The target was a stress-response A/B barrel domain-containing protein from Selenastraceae, possibly a single domain of it: MAAHVQHVVVIKFQEHTSDDQIAAFFADALEMTKHIPGITKFVHGPNCSPEGLTGDFTHAFIMSFESAAARDGYLPHDKHEEFKAKWLPSVEKIFVIDI

The starting binder was a 117-residue nanobody, numbered sequentially along its chain: EVQLVESGGGLVQTGGSLRLSCTASGSTSGIFNMGWYRQVPGTQYELVAGILSRGKPLYEDSVKGRFTISRDNAKNTLYLQMNSLKPEDTGMYYCAGLYYDGIRFSWGQGTQVTVSS

Folding the sequences together gives this model.
């Protein structure tokens, strides 16, 4: 009966961000998850929805946490801040919802 | 809103040194992390150095051992000491400040660093 959290992040990369850089972004995100406690699953990918309801977002990831406390520990974690500092220039906008 | 003002750029010969400053003014409430980014024309911005929320410095690999980031909280100023400069360090250097919420950020106007051979 764990109160787990799904951290859903929808992403538009800057126009200049290449496909190789996008792959590196998600490889770095996956590596980051190995160093942060309480992450139980990480999935990501390009939008494959055919409905035309995505706006201009192109990619998403879902990071699963064992609890809200684990998600709260992730947000200020040094590895997460390192990741954000590195990739800040490559991202145009994000949309985040936790469920 | 916060305003970020960079200074200290200039022209310097290979092997020389520069010290960049970034002073925050206006409402600095909610800004506690600042970093330096640079752009070579025709390329994307890249992190040069930053300070994490707990005070740990970060450096791009190519500048480790040559650049030192530091902060003077009394002056609301972030410094980048750049030693042993190389022509490939040439670029526009920007200070960026992260708000405490972790989403918003502000950029300065940039200061040019030019390293001649």

The site centred on a helical stretch of the target, running from the acidic D78, E81 and E82, through K84 and A85, to the nonpolar L88 and P89, with a strand just beyond. The nanobody's CDR2 covered the acidic end: L52 lay against target D78 and E81, S53 hydrogen-bonded to E81, K56 formed a salt bridge with E82, and L58 rested on E82. Framework residues Y37, Y45 and L47 covered target A85 and P89, framework Q44 hydrogen-bonded to target Q21, and F105 of CDR3 met target L88.

Every structure and outcome here came from prediction, with no binding measured in an experiment. Each step made one substitution in the incumbent, the best design up to that point, and was judged against it.

The first step, L52N in CDR2, came out behind in the prediction. Leucine had lain against target D78 and E81, whereas the asparagine variant could not be placed with confidence. Acidic side chains have nonpolar stems, and a shorter, polar residue may have covered them poorly. Leucine stayed.

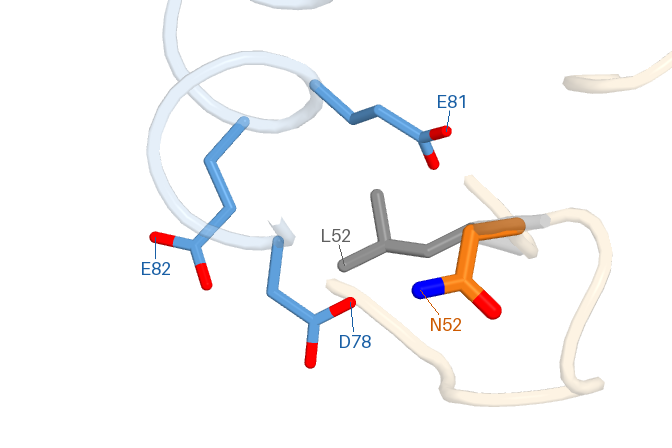
L52N laid onto the earlier design's pose near target D78, E81 and E82, with the old side chain gray, the new one orange and target residues blue. Dashes in these pictures mark polar contacts in a single prediction; only those that persist from model to model count as bonds in the text.

S53T, next along CDR2, left the prediction about level and was not adopted. Threonine hydrogen-bonded to target E81 through both backbone and side chain, as serine had, and framework W107 picked up a contact with target L88. With the hydroxyl preserved, the extra methyl group seemed to matter little.

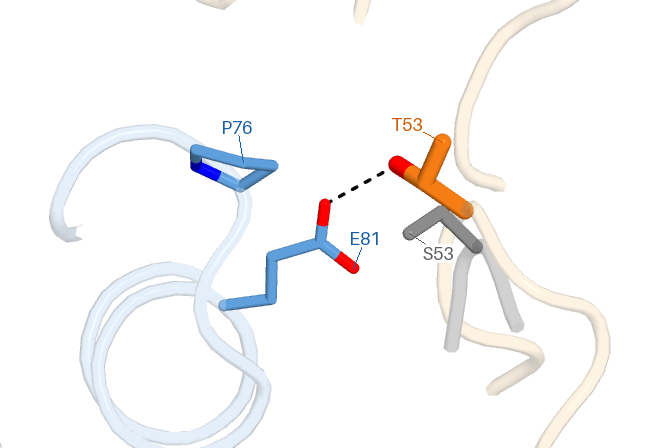
S53T beside target P76 and E81.

G102I in CDR3 also finished about even. Glycine had only grazed target K84, and isoleucine found no stable contact, so its bulk covered nothing new. Elsewhere, binder Y100 settled against target L75 and P76, and binder Q44 bonded to the backbone of target H16, with no net benefit. Glycine remained.

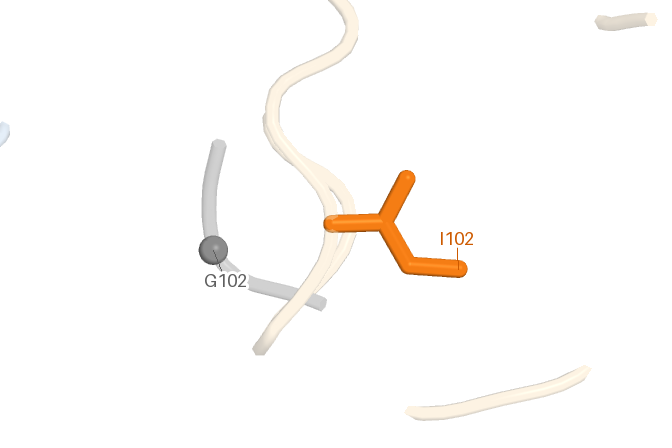
G102I, with the old binder laid onto the new pose and no target residue close enough to draw.

N33G in CDR1 came out ahead and became the incumbent. Asparagine had made only glancing contact with target E81, and glycine had no steady contact at all, but I103 in CDR3 now leaned on target L88. Removing the side chain may have let the neighbouring loops settle better, although the contacts alone did not establish that.

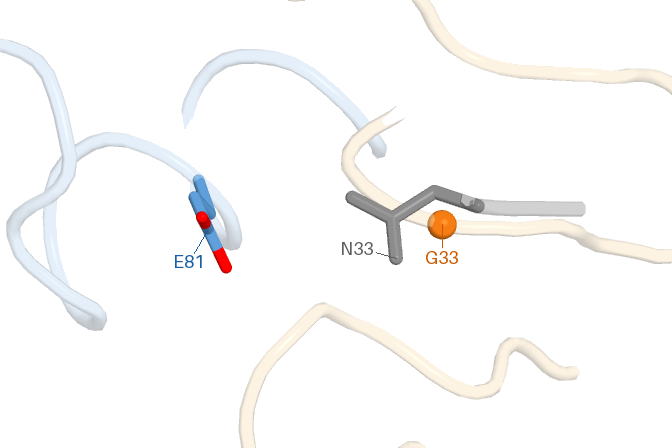
N33G near target E81.

With L58K in CDR2, the design fell far behind and was dropped. Leucine had rested on target E82, and the lysine variant had no reliable pose. A positive charge beside a glutamate looks attractive on paper, but binder K56 had already paired with E82 in the starting design. Crowding of like charges or loss of nonpolar surface were possible causes, neither of which could be checked without a pose.

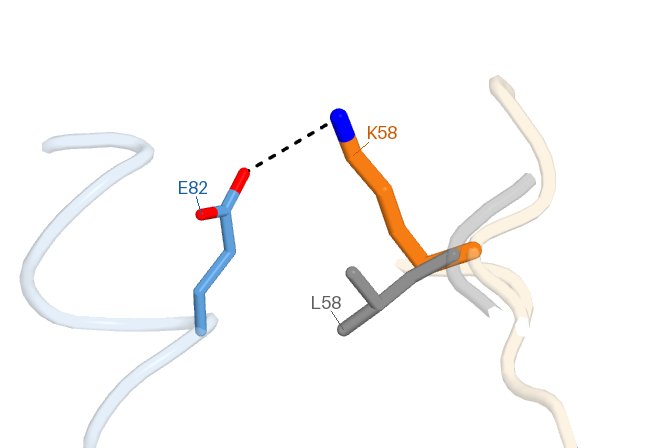
L58K beside target E82.

L52M made no real difference to the prediction, so leucine was retained. In this incumbent it touched target E81 and E82, while methionine touched E81 and A85. Binder R54 gained a hydrogen bond to the backbone of target P76, and binder I103 lost its contact with target K93. Set beside asparagine, methionine suggested that nonpolar character mattered more here than exact shape.

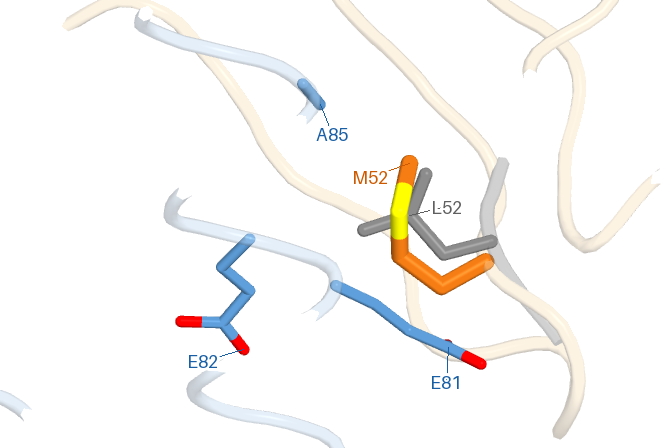
L52M among target E81, E82 and A85.

Y100R in CDR3 moved ahead in the prediction and was carried forward together with G33. Tyrosine had made a hydrogen bond from its backbone to target K84, whereas arginine merely brushed that residue, so the immediate contacts did not explain the gain. A long, positively charged side chain near the acidic end of the helix may have been favourable, particularly with target E81 close by.

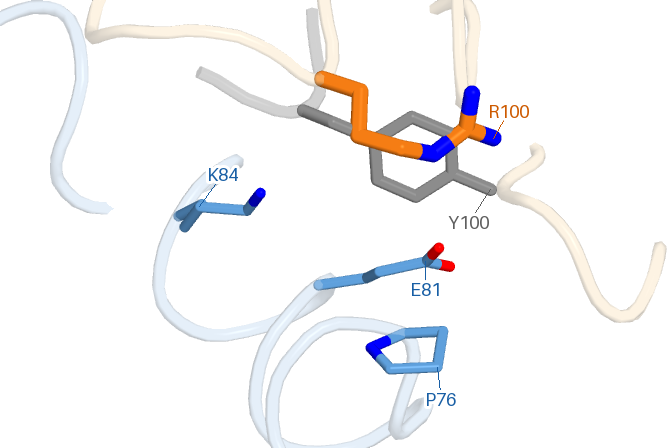
Y100R near target P76, E81 and K84.

R104A, also in CDR3, came out behind. Arginine had been at the very edge of target L88, and alanine made no lasting contact, while binder R100 gained a backbone hydrogen bond to target K84. So little direct contact was lost that the cause was unclear; the arginine might have supported the loop's shape or contributed through its charge. It stayed in place.

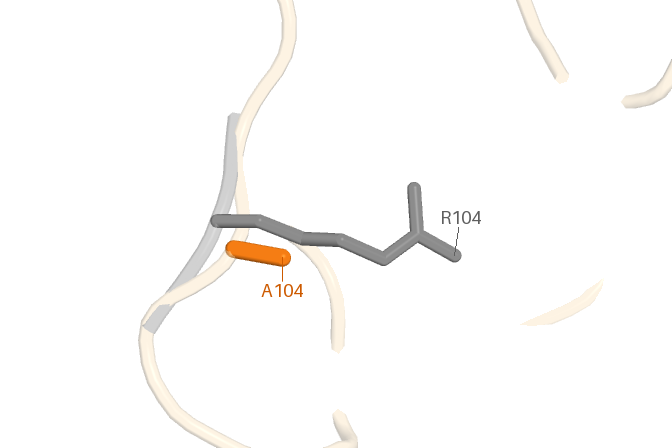
R104A, with no target residue close enough to draw.

S53K put the design far behind the incumbent and was discarded. Serine's backbone and side-chain hydrogen bonds to target E81 gave way to a lysine that scarcely reached P76 and E81. The losses spread, as binder R54 no longer lay against target D78 and binder I103 came away from target L88 and V91. The long side chain probably could not fit where the small hydroxyl had, whatever its charge.

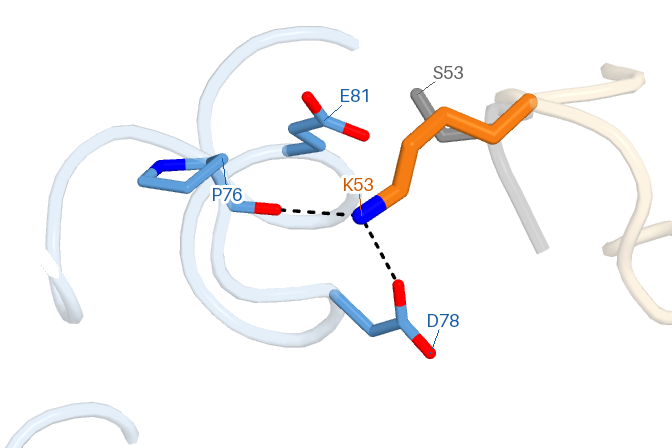
S53K near target P76, D78 and E81.

For F32Y in CDR1, the prediction was essentially unchanged. Tyrosine kept phenylalanine's contacts with target E81 and K84 and added hydrogen bonding to the backbone of E81 and A85. Binder R100 also bonded to K84 through its backbone, but binder I103 lost touch with target L88 and E92. The polar gains may have been offset by that lost packing, and phenylalanine was kept.

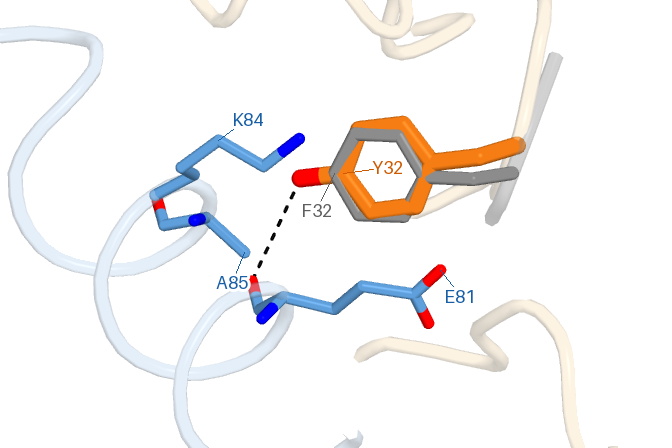
F32Y against target E81, K84 and A85.

F105M in CDR3 came out ahead, joining G33 and R100 in the incumbent. Phenylalanine had contacted target L88; methionine reached both L88 and P89, and framework W107 also came to rest on P89. This outweighed whatever was lost when binder L58 left target E82 and binder I103 left target E92. A flexible, unbranched side chain plausibly followed this nonpolar patch more closely than a rigid ring could.

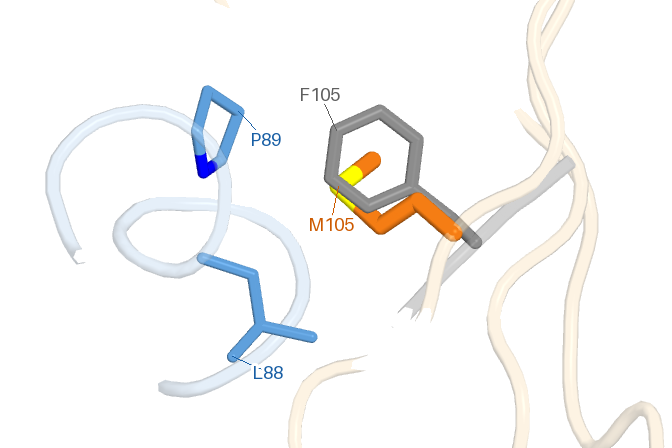
F105M against target L88 and P89.

S53R fell behind in the prediction and was not kept. Arginine did form a salt bridge with target E81, but it replaced serine's hydrogen bonds, including the one from the backbone. Binder L52 lost its contact with target A85, while binder L58 returned to target E82. The ion pair was apparently a poor exchange for the close approach that a small residue allowed.

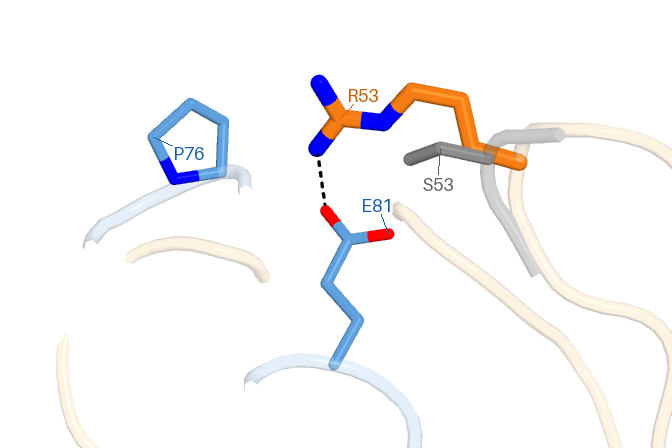
S53R beside target P76 and E81.

F32N likewise came out behind. The phenyl ring had lain across target E81 and K84, whereas asparagine held on to neither. Binder I103 also withdrew from target L88 and K93, though L58 regained target E82. Since tyrosine had been tolerated, the likely requirement was a ring broad enough to cover the stems of those charged side chains. Phenylalanine remained.

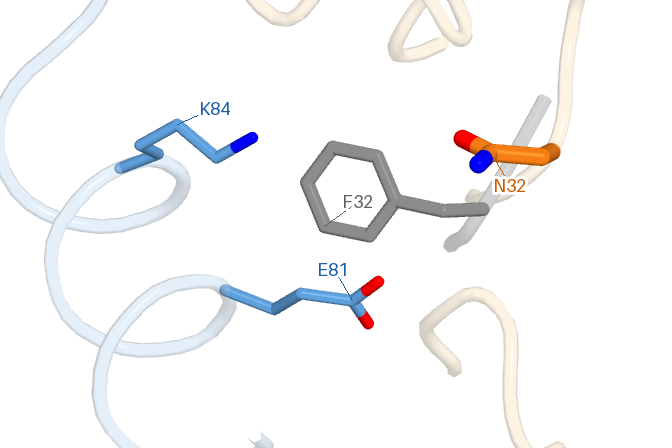
F32N near target E81 and K84.

The S53N variant trailed the incumbent and was set aside. Asparagine can donate hydrogen bonds, yet it only skimmed target E81 and reproduced none of serine's bonding; the return of binder L58 to target E82 did not compensate. Of the replacements tried here, only threonine had held level, which pointed to a need for a short side chain bearing a hydroxyl.

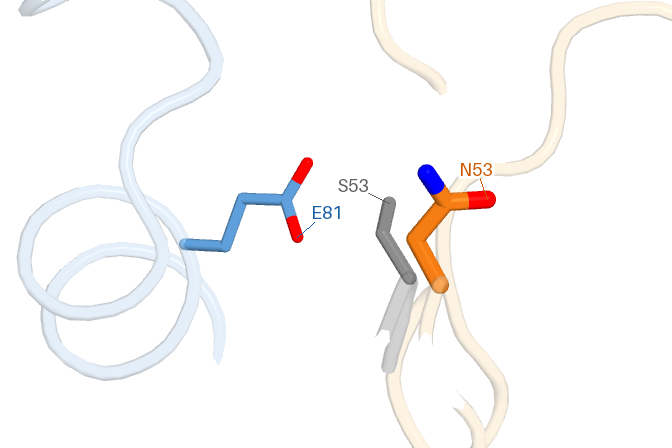
S53N beside target E81.

R54K in CDR2 came out about even, leaving arginine in place. Arginine had both lain against target D78 and formed a salt bridge with it. Lysine kept the packing without the bridge, and binder L58 again met target E82. That particular ion pair therefore seemed to contribute little.

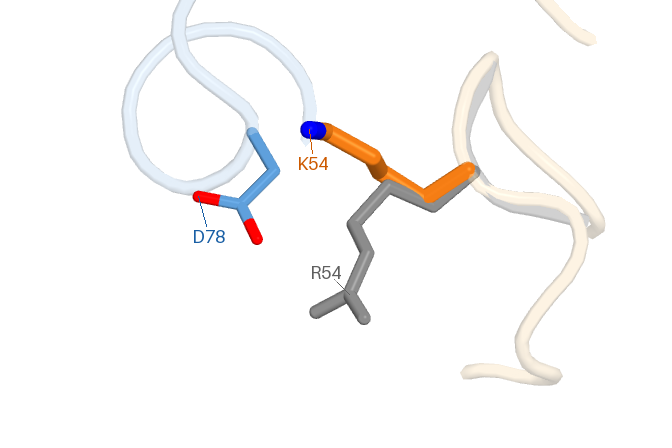
R54K beside target D78.

I103L in CDR3 neither gained nor lost appreciable ground and was not taken up. Isoleucine sat against target L88 and the strand residues K93 and I94. Leucine kept all of these and added V91, while binder L58 touched target E82. Either branched hydrocarbon appeared able to fill the space between helix and strand.

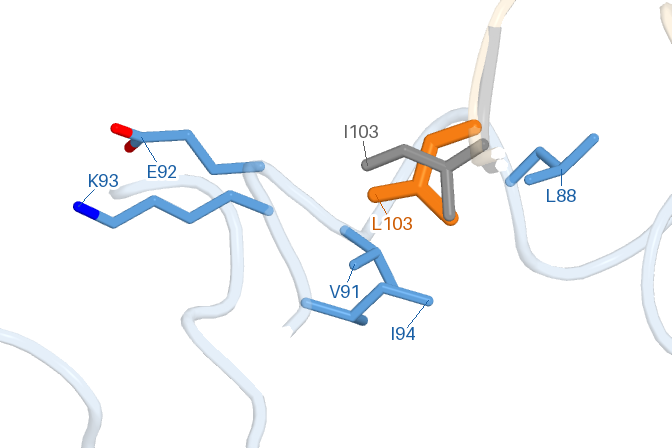
I103L among target L88, V91, E92, K93 and I94.

The prediction also held steady for L98I in CDR3. Both isomers rested on target A85, and the only addition was the backbone hydrogen bond from binder R100 to target K84. Covering alanine's small methyl group apparently did not depend on where the side chain branched. Leucine stayed.

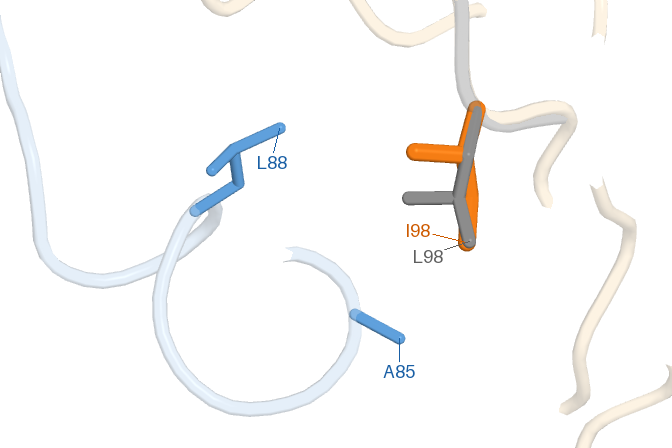
L98I near target A85 and L88.

L52K came out far behind and was rejected. Leucine by now spanned target E81, E82 and A85, and with lysine the model found no trustworthy pose. Together with asparagine's setback and methionine's even result, this suggested that the position needed a nonpolar side chain, despite the acidic residues around it.

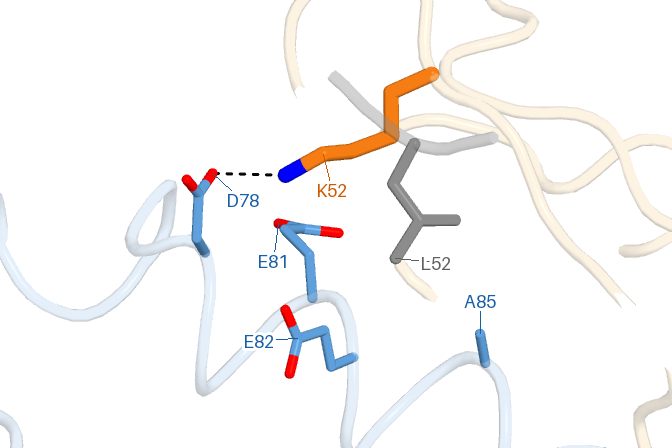
L52K near target D78, E81, E82 and A85.

R54H finished about level, and the incumbent stood. Histidine still lay against target D78 but exchanged arginine's salt bridge for a hydrogen bond to target E82, which binder L58 also contacted. As with lysine, keeping the packing against D78 seemed sufficient.

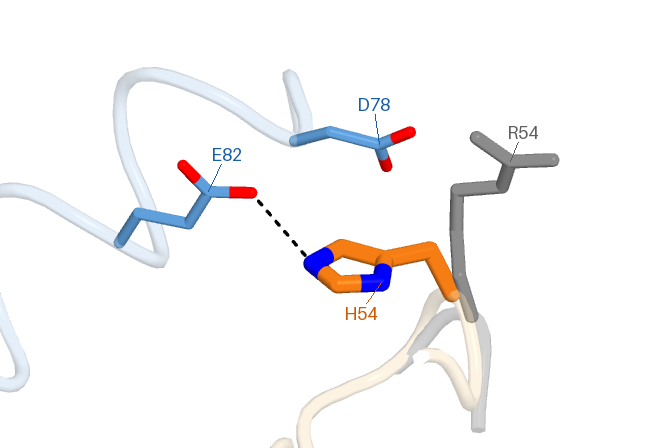
R54H beside target D78 and E82.

The best design of the run carried N33G, Y100R and F105M, and it came out far ahead of the start in the prediction, with a confidently modelled interface. In that model, binder R100 formed a salt bridge with target E81, a possible reason for the advantage that its own step had left unexplained.

Its sequence was: EVQLVESGGGLVQTGGSLRLSCTASGSTSGIFGMGWYRQVPGTQYELVAGILSRGKPLYEDSVKGRFTISRDNAKNTLYLQMNSLKPEDTGMYYCAGLYRDGIRMSWGQGTQVTVSS

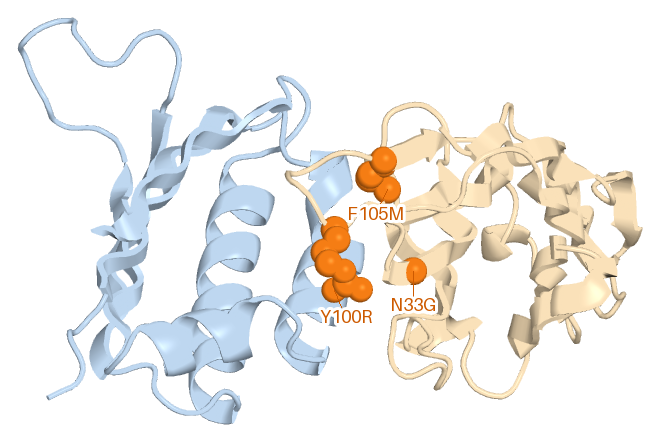
The whole final complex, with the target pale blue, the binder pale orange and the side chains that differ from the start shown as orange spheres.

At the acidic end of the target's helix, the predictions favoured close fit over simple charge matching. Target E81 was central, and was best served by serine or threonine at binder position 53, an aromatic ring at 32, and leucine or methionine at 52. Arginine was preferred to tyrosine at binder position 100, and glycine to asparagine at 33. Position 54, against target D78, accepted arginine, lysine or histidine.

Farther along, the predictions favoured nonpolar cover: leucine or isoleucine at binder position 98 over target A85, either of those at 103 between target L88 and the strand, and methionine at 105 across target L88 and P89. Framework Y37, Y45, L47 and W107 completed that surface, and Q44 held target Q21, though none of these was varied.

The predictions argued against lysine at binder positions 52, 53 and 58, arginine at 53, asparagine at 32, 52 and 53, and trimming R104 to alanine. Extra hydrogen bonds or salt bridges did not reliably help, and the favoured designs kept a small hydroxyl on target E81 and nonpolar side chains along the helix.